# Mutating a nanobody against a SUI1 domain-containing protein

The target was a SUI1 domain-containing protein from Planctomycetota.

Target sequence: MAGLFDGTPLERPVTCSHCNEPVDACACPRDASGEVLLAKDQPVRIRVEKRKKGKHVTVISGIDPVASDLATILKKLKSACAAGGTISDGAIEIQGDHADRVQKELDGLGFRSRIVR

Starting nanobody, numbered sequentially along the chain: QVQLQESGGGLVQPGGSLRLSCAASGRTFSYFRGGWFRQAPGKGREFVASINSNGDTTDYTDSVKGRFTISRDNAKNTMYLQMNNLKPEDTATYYCARLFRDPFDPGRLVADHWGQGTQVTVSS

Computed backbone of the complex, before any changes:
């Protein structure tokens, strides 16, 4: 539309610096503040925790719940590990000691995860 | 996009009760720990209570144990604080928060969203 007050040109859509599409057509994942947050830039950590009765749980933290779909990732990890799991306190929990398999699956999804003690 | 909105505050006499509600927008609130905090005039915001994602683990600051009960209804995307036997010292603005595990220190919880607060006044 024409500029209203000082001859300023029509406002153009803001473009995404990561994909060069207009922001309203952009498919890049974004955090809650609206900034692009790629899977490779999320601080994902994988820990194996010992729980009651000596059982182990693999805990995946640092996945942003706005930029990434935790429920979809949970389903994939449960299937790949043939194990139960849930989302608890912003983290994914997979029953058993599956740190290496989980890291492999997250790599395939574009995450750069770190196994920690 | 996540928004948290508290309700249920008000003026109450000592020994009275109030029930605070925290309504969350978005369907992912059930993935997170919920927390209640409070801030009295001239003081910092202090922890009151928290409840894990599925509601089976709760924690309370000592001064409210036995009097306050945190709960949640994930189907309604809502968290509650039942406050019984209220005391003038409980007078504060109460805030709900969404909490998650710090990926760098899993024993630490981080708040990433806060409500705007609801006033609770207990007058002697």
């Amino acid at each position: 539309m024409a500029g209203l007050f000082d001859g300023t040109p029509l406002e153009r859509p803001v473009t995404c610096s990561h994909c060069n599409e207009p922001v309203d057509a952009c498919a890049c994942p974004r955090d809650a503040s609206g900034e692009v947050l790629l899977a490779k830039d999320q601080p994902v950590r994988i820990r194996v925790e010992k729980r009651k009765k000596g059982k182990h749980v693999t805990v995946i933290s640092g996945i942003d719940p706005v930029a990434s779909d935790l429920a979809t990732i949970l389903k994939k990890l449960k299937s790949a590990c043939a194990a139960g799991g849930t989302i608890s306190d912003g983290a994914i929990e997979i029953q058993g000691d599956h740190a290496d398999r989980v890291q492999k699956e997250l790599d395939g999804l574009g995450f750069r995860s770190r196994i920690v003690r | 996009q996540v928004q948290l909105q508290e309700s249920g505050g008000g003026l109450v006499q000592p020994g009275g009760s109030l029930r605070l509600s925290c309504a969350a927008s978005g369907r992912t609130f059930s993935y997170f720990r919920g927390g209640w905090f409070r801030q009295a005039p001239g003081k910092g915001r202090e922890f009151v209570a928290s409840i894990n994602s599925n509601g089976d683990t709760t924690d309370y600051t000592d001064s409210v144990k036995g009097r306050f009960t945190i709960s949640r209804d994930n189907a309604k995307n809502t968290m509650y604080l039942q406050m019984n036997n209220l005391k003038p010292e409980d007078t504060a603005t109460y805030y709900c928060a969404r909490l998650f595990r710090d990926p760098f220190d899993p024993g630490r919880l981080v708040a990433d969203h806060w409500g705007q607060g609801t006033q609770v006044t207990v007058s002697s």

Every structure and every effect on binding described here was computed, and none was measured in an experiment.

## The side chains around target D89

The first mutant changed the binder's R to A at position 33, N to S at 52, F to G at 100 and V to I at 110. Introducing these mutations left predicted binding about the same, so the starting nanobody remained the parent, meaning the best design so far.

In CDR1, binder R33 had packed against target D89 and formed a salt bridge with it, whereas alanine scarcely reached it. Binder S53 also stopped packing against target S88. The other mutated positions made little or no contact before or after. The salt bridge therefore seemed dispensable, unless another mutation compensated.

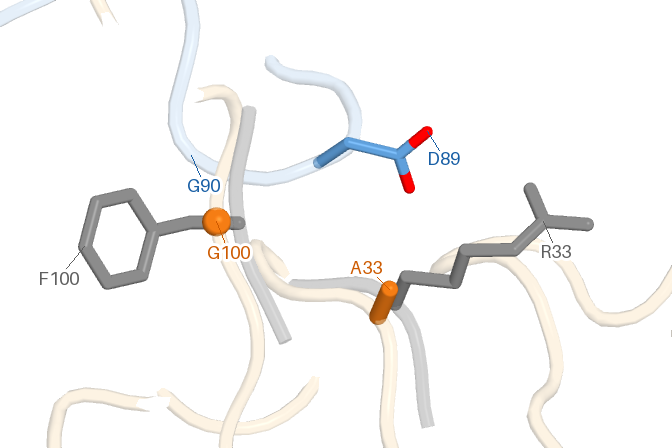
R to A at position 33 and F to G at 100 near target D89 and G90, with old side chains gray, new ones orange and target residues blue. Here and below, any dashes link polar atoms that lie close in one sampled model; a bond that most other predictions lack is treated as absent in the text.

## CDR3 and the target's strands

Predicted affinity following F to Y at position 32 and P to R at 103 turned out far lower. Binder F32 had rested on target loop residues P65 and G90. Binder P103, in CDR3, had lain against target S61 and G62, its backbone hydrogen-bonded to target R47.

The mutant could not be placed reliably, so its contacts were unknown. A long, positive arginine plausibly fitted badly near target R45 and R47, but the added hydroxyl at binder position 32 could also have contributed.

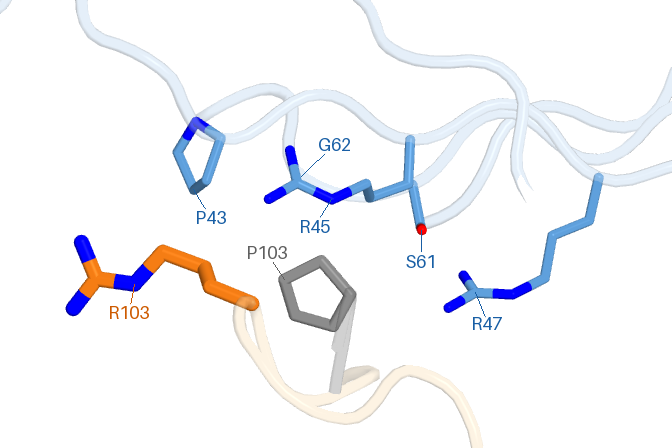
P to R at position 103, laid onto the parent's pose, with target R45, R47, S61 and G62.

When introduced together, Y to W at position 31, S to G at 53, R to S at 101 and P to S at 103 impaired predicted binding. Binder Y31 had packed against target L70 and I87, binder S53 had hydrogen-bonded to target D89, and binder R101 had formed a salt bridge with target E49.

No dependable structure emerged. The mutations enlarged an aromatic ring and removed a hydroxyl, a charge and proline's rigidity from their contact sites, so none could be blamed alone.

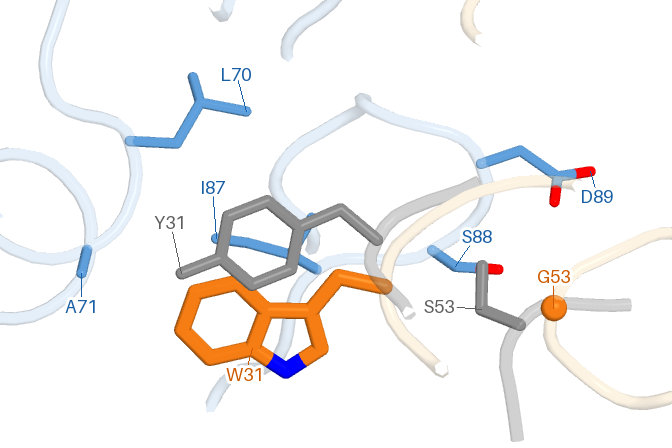
Y to W at position 31 and S to G at 53, with target L70, A71, I87, S88 and D89.

For P to W at position 103 alone, computed binding was far lower. The model no longer settled on an arrangement for the complex. Proline is compact and restricts the backbone, which probably suited its close approach to target S61 and G62. Tryptophan may have been too bulky there, or may have let the loop lose its shape.

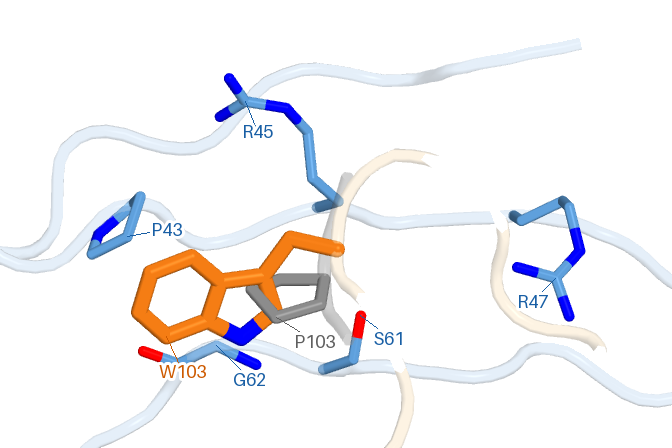
P to W at position 103, with target P43, R45, R47, S61 and G62.

Our model suggested that S to A at position 53 with R to I at 101 greatly hindered recognition of the target. The new contacts could not be established, but alanine lacks the hydroxyl that binder S53 had offered target D89, and isoleucine cannot replace binder R101's salt bridge to target E49. Either loss of polar pairing might have been costly.

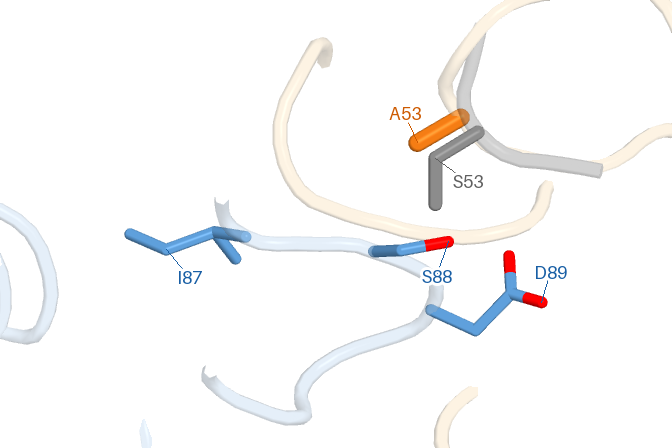
S to A at position 53, with target I87, S88 and D89.

Introducing D to N at position 105 lowered predicted binding. Binder D105 had only grazed target R47, and the mutant's placement was uncertain, so the contacts did not explain the result. An effect on the conformation of CDR3 was one possibility.

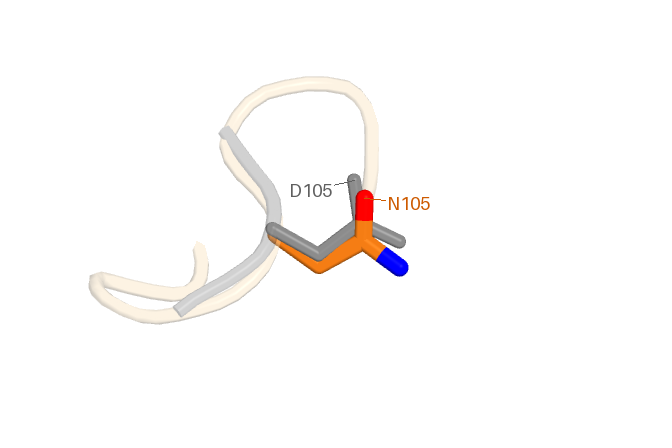
D to N at position 105, with no target residue close enough to be drawn.

## CDR1, CDR2 and the target's loops

Modelled affinity following Y to I at position 31 and F to E at 32 turned out far lower. The binder's two aromatic rings had covered a largely nonpolar patch formed by target L70, I87, P65 and G90, while the backbone of binder Y31 hydrogen-bonded to that of target D89 and G90.

The mutant yielded no trustworthy pose. Branched isoleucine may have been a poor substitute for a flat ring, and glutamate would have brought a charge onto a nonpolar surface.

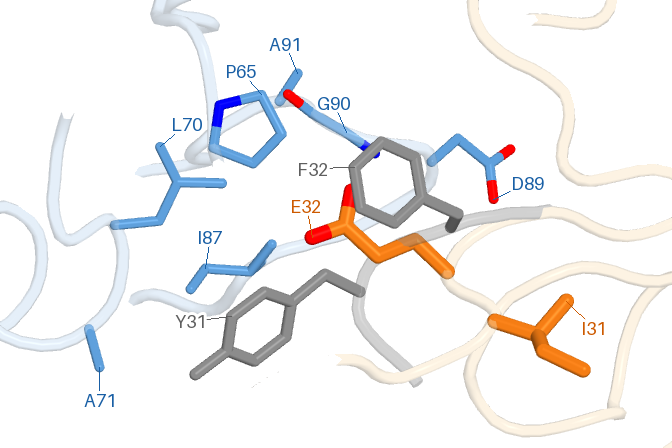
Y to I at position 31 and F to E at 32, laid onto the parent's pose, with target P65, L70, I87 and G90.

When introduced into this binder, R to I at position 33, S to I at 53, R to D at 101 and P to D at 106 severely impaired predicted binding. The isoleucines removed two polar partners of target D89, and the aspartate at binder position 101 put a negative charge where arginine had paired with target E49. The binder also gave up P106, which had packed against target R47. Repulsion and lost hydrogen bonds were plausible causes, though no reliable complex was available to inspect.

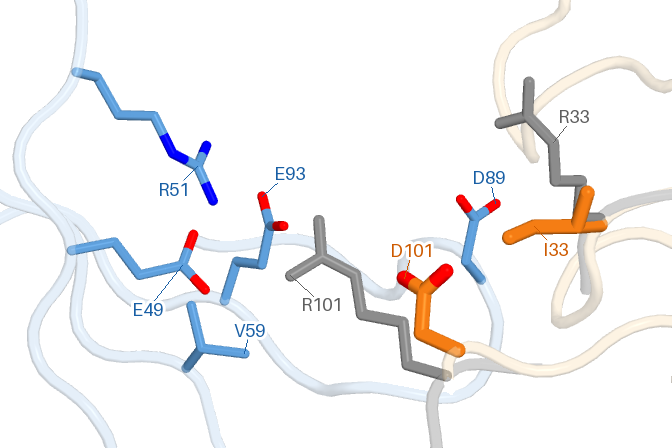
R to D at position 101 and R to I at 33, laid onto the parent's pose, with target E49, R51, V59, D89 and E93.

## The rim of the interface

For N to S at position 52 with L to Y at 109, predicted binding was far higher, and this mutant became the parent. Binder L109 had made no lasting contact, but the tyrosine packed against target D89 and hydrogen-bonded to it. Binder position 52 only brushed that aspartate, before and after.

Tyrosine's longer reach and hydroxyl made it the likelier contributor, especially as the serine had already appeared in the neutral first mutant. Neither mutation was tested alone, however.

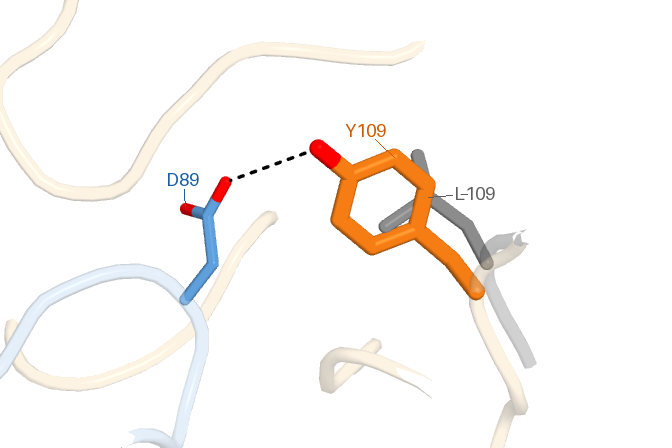
L to Y at position 109, with target D89.

Our model suggested that T to S at position 57, F to R at 100, D to G at 105 and V to I at 110 together enhanced recognition. All four were carried into the new parent.

Binder F100 had only skimmed target D89 and G90, whereas arginine packed against target P65. Binder positions 57, 105 and 110 made no steady contact in the mutant. Binder R101 gained packing against target V59 and A91, and binder P103 against target R45, although binder Y109 lost its hydrogen bond to target D89. CDR3 seemed to have resettled, perhaps helped by glycine's flexibility. Despite the earlier asparagine result, a negative charge at position 105 was not required in this combination.

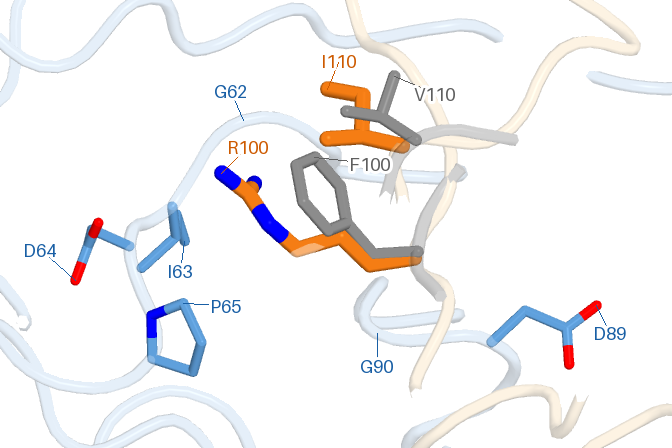
F to R at position 100 and V to I at 110, with target G62 through P65, D89 and G90.

## The base of CDR3 and its neighbors

Introducing R to Y at position 101 sharply lowered predicted binding. Binder R101 had paired with target E49, packed against target V59, D89 and A91, and shared a backbone hydrogen bond with that same D89. With tyrosine, the model found no convincing placement. Arginine's flexible stem and charged tip apparently suited this mixed surface, despite nearby target R51, in a way that a rigid, neutral ring did not.

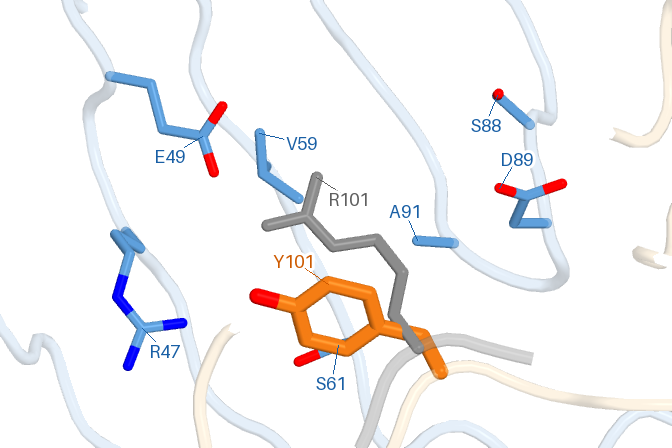
R to Y at position 101, with target residues including E49, V59, D89 and A91.

Computed affinity following S to N at position 53 and R to Q at 100 turned out lower. Binder N53 hydrogen-bonded to the backbone of target I87 and D89, but lacked serine's side-chain bond to the D89 side chain. Binder Q100 barely reached target P65, where arginine had packed.

Elsewhere, binder R101 lost its packing against target V59 but gained a salt bridge to target E93, and binder Y109 recovered its hydrogen bond to target D89. The new polar contacts apparently did not make up for the losses.

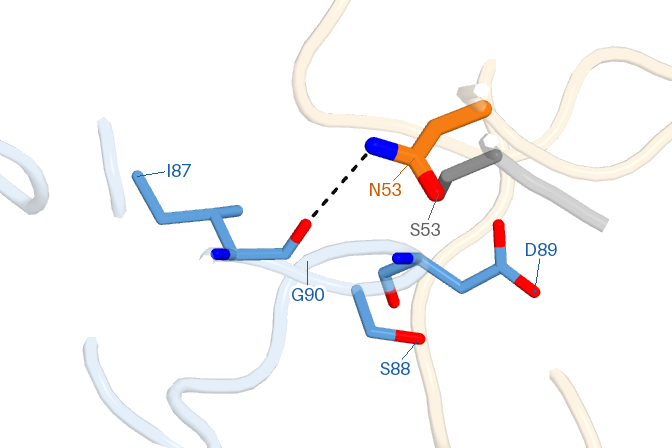
S to N at position 53, with target I87, S88, D89 and G90.

When introduced into the parent, R to H at position 100 and R to Y at 101 strongly impaired modelled binding. Rings replaced the flexible arginines that had reached target P65 and E49, and the resulting pose was unreliable. Because the tyrosine alone had caused a large drop, this mutant said little about histidine.

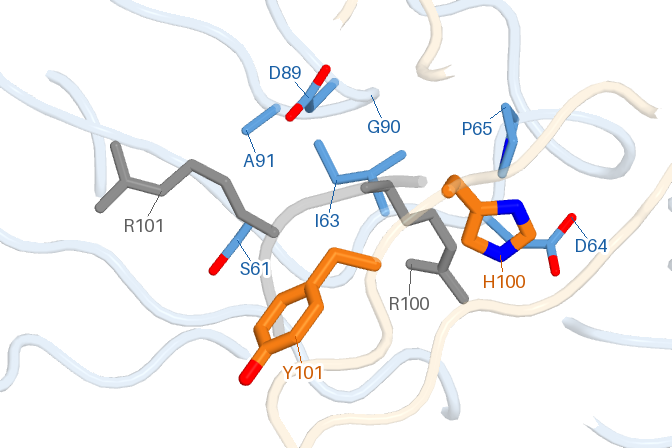
R to Y at position 101 and R to H at 100, with target residues including D64, P65, D89 and A91.

For F to Y at position 32, R to F at 100, R to Y at 101 and P to R at 103, expected binding was far lower. These mutations replaced the binder's partners for target P65, E49 and S61, and no new contacts could be assigned with confidence. The tyrosine at 101 could have been enough, and the pair at 32 and 103 had also fared badly before.

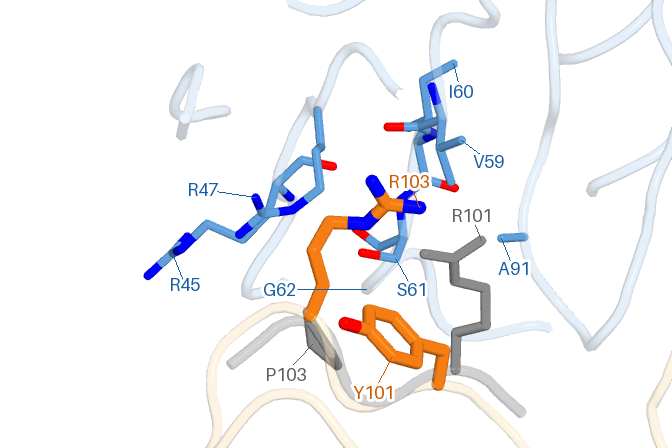
R to Y at position 101 and P to R at 103, laid onto the parent's pose, with target R45, R47, V59 and S61.

Our model suggested that G to M at position 34 enhanced recognition of the target, and this mutant became the parent. Neither residue at this CDR1 position made steady contact with the target, but binder R101 gained a salt bridge to target E93. The effect was presumably indirect: methionine may have filled space within the nanobody and steadied its loops, though the contacts did not establish this.

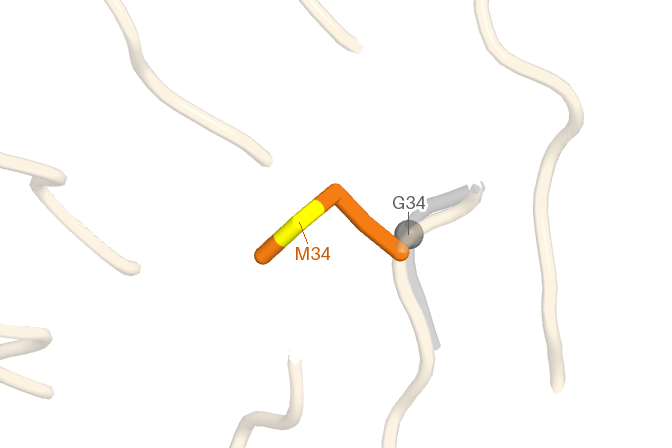
G to M at position 34, with no target residue close enough to be drawn.

## The whole interface

The best design was predicted to bind far better than the start. It carried G to M at position 34, N to S at 52, T to S at 57, F to R at 100, D to G at 105, L to Y at 109 and V to I at 110.

Final sequence: QVQLQESGGGLVQPGGSLRLSCAASGRTFSYFRMGWFRQAPGKGREFVASISSNGDSTDYTDSVKGRFTISRDNAKNTMYLQMNNLKPEDTATYYCARLRRDPFGPGRYIADHWGQGTQVTVSS

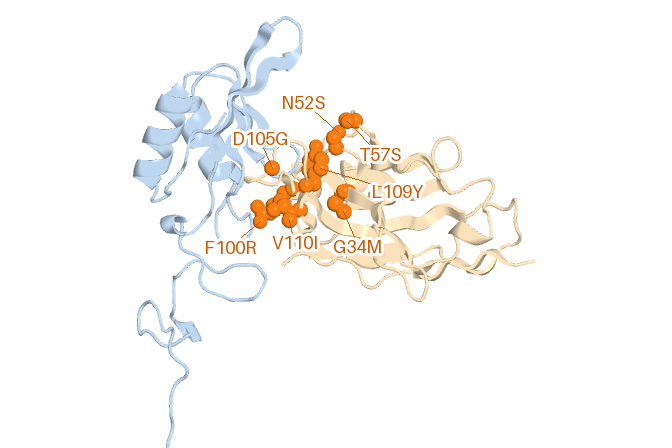
The final complex, with the target pale blue, the binder pale orange and side chains that differ from the start as orange spheres.

The predictions favored a binder that surrounded target D89 with backbone hydrogen bonds from positions 31 and 101, a small hydroxyl side chain at 53 and a tyrosine at 109. Binder R33 added a salt bridge that seemed less essential. Aromatic binder residues at 31 and 32 covered target I87, P65 and G90, joined by a long arginine at 100, although these preferences all came from combined mutations.

Single mutations gave the clearest support to three binder residues: arginine at 101, reaching target E49 and E93; compact proline at 103, against target R45, S61 and G62; and methionine over glycine at 34, away from direct contact. Binder F104 and P106 supplied further packing against target P43, R45 and R47.

The predictions disfavored tyrosine at binder position 101, tryptophan at 103 and asparagine at 105. Less directly, they argued against any loss of the positive charge at 101, replacing the serine at 53, or giving up the aromatic pair in CDR1.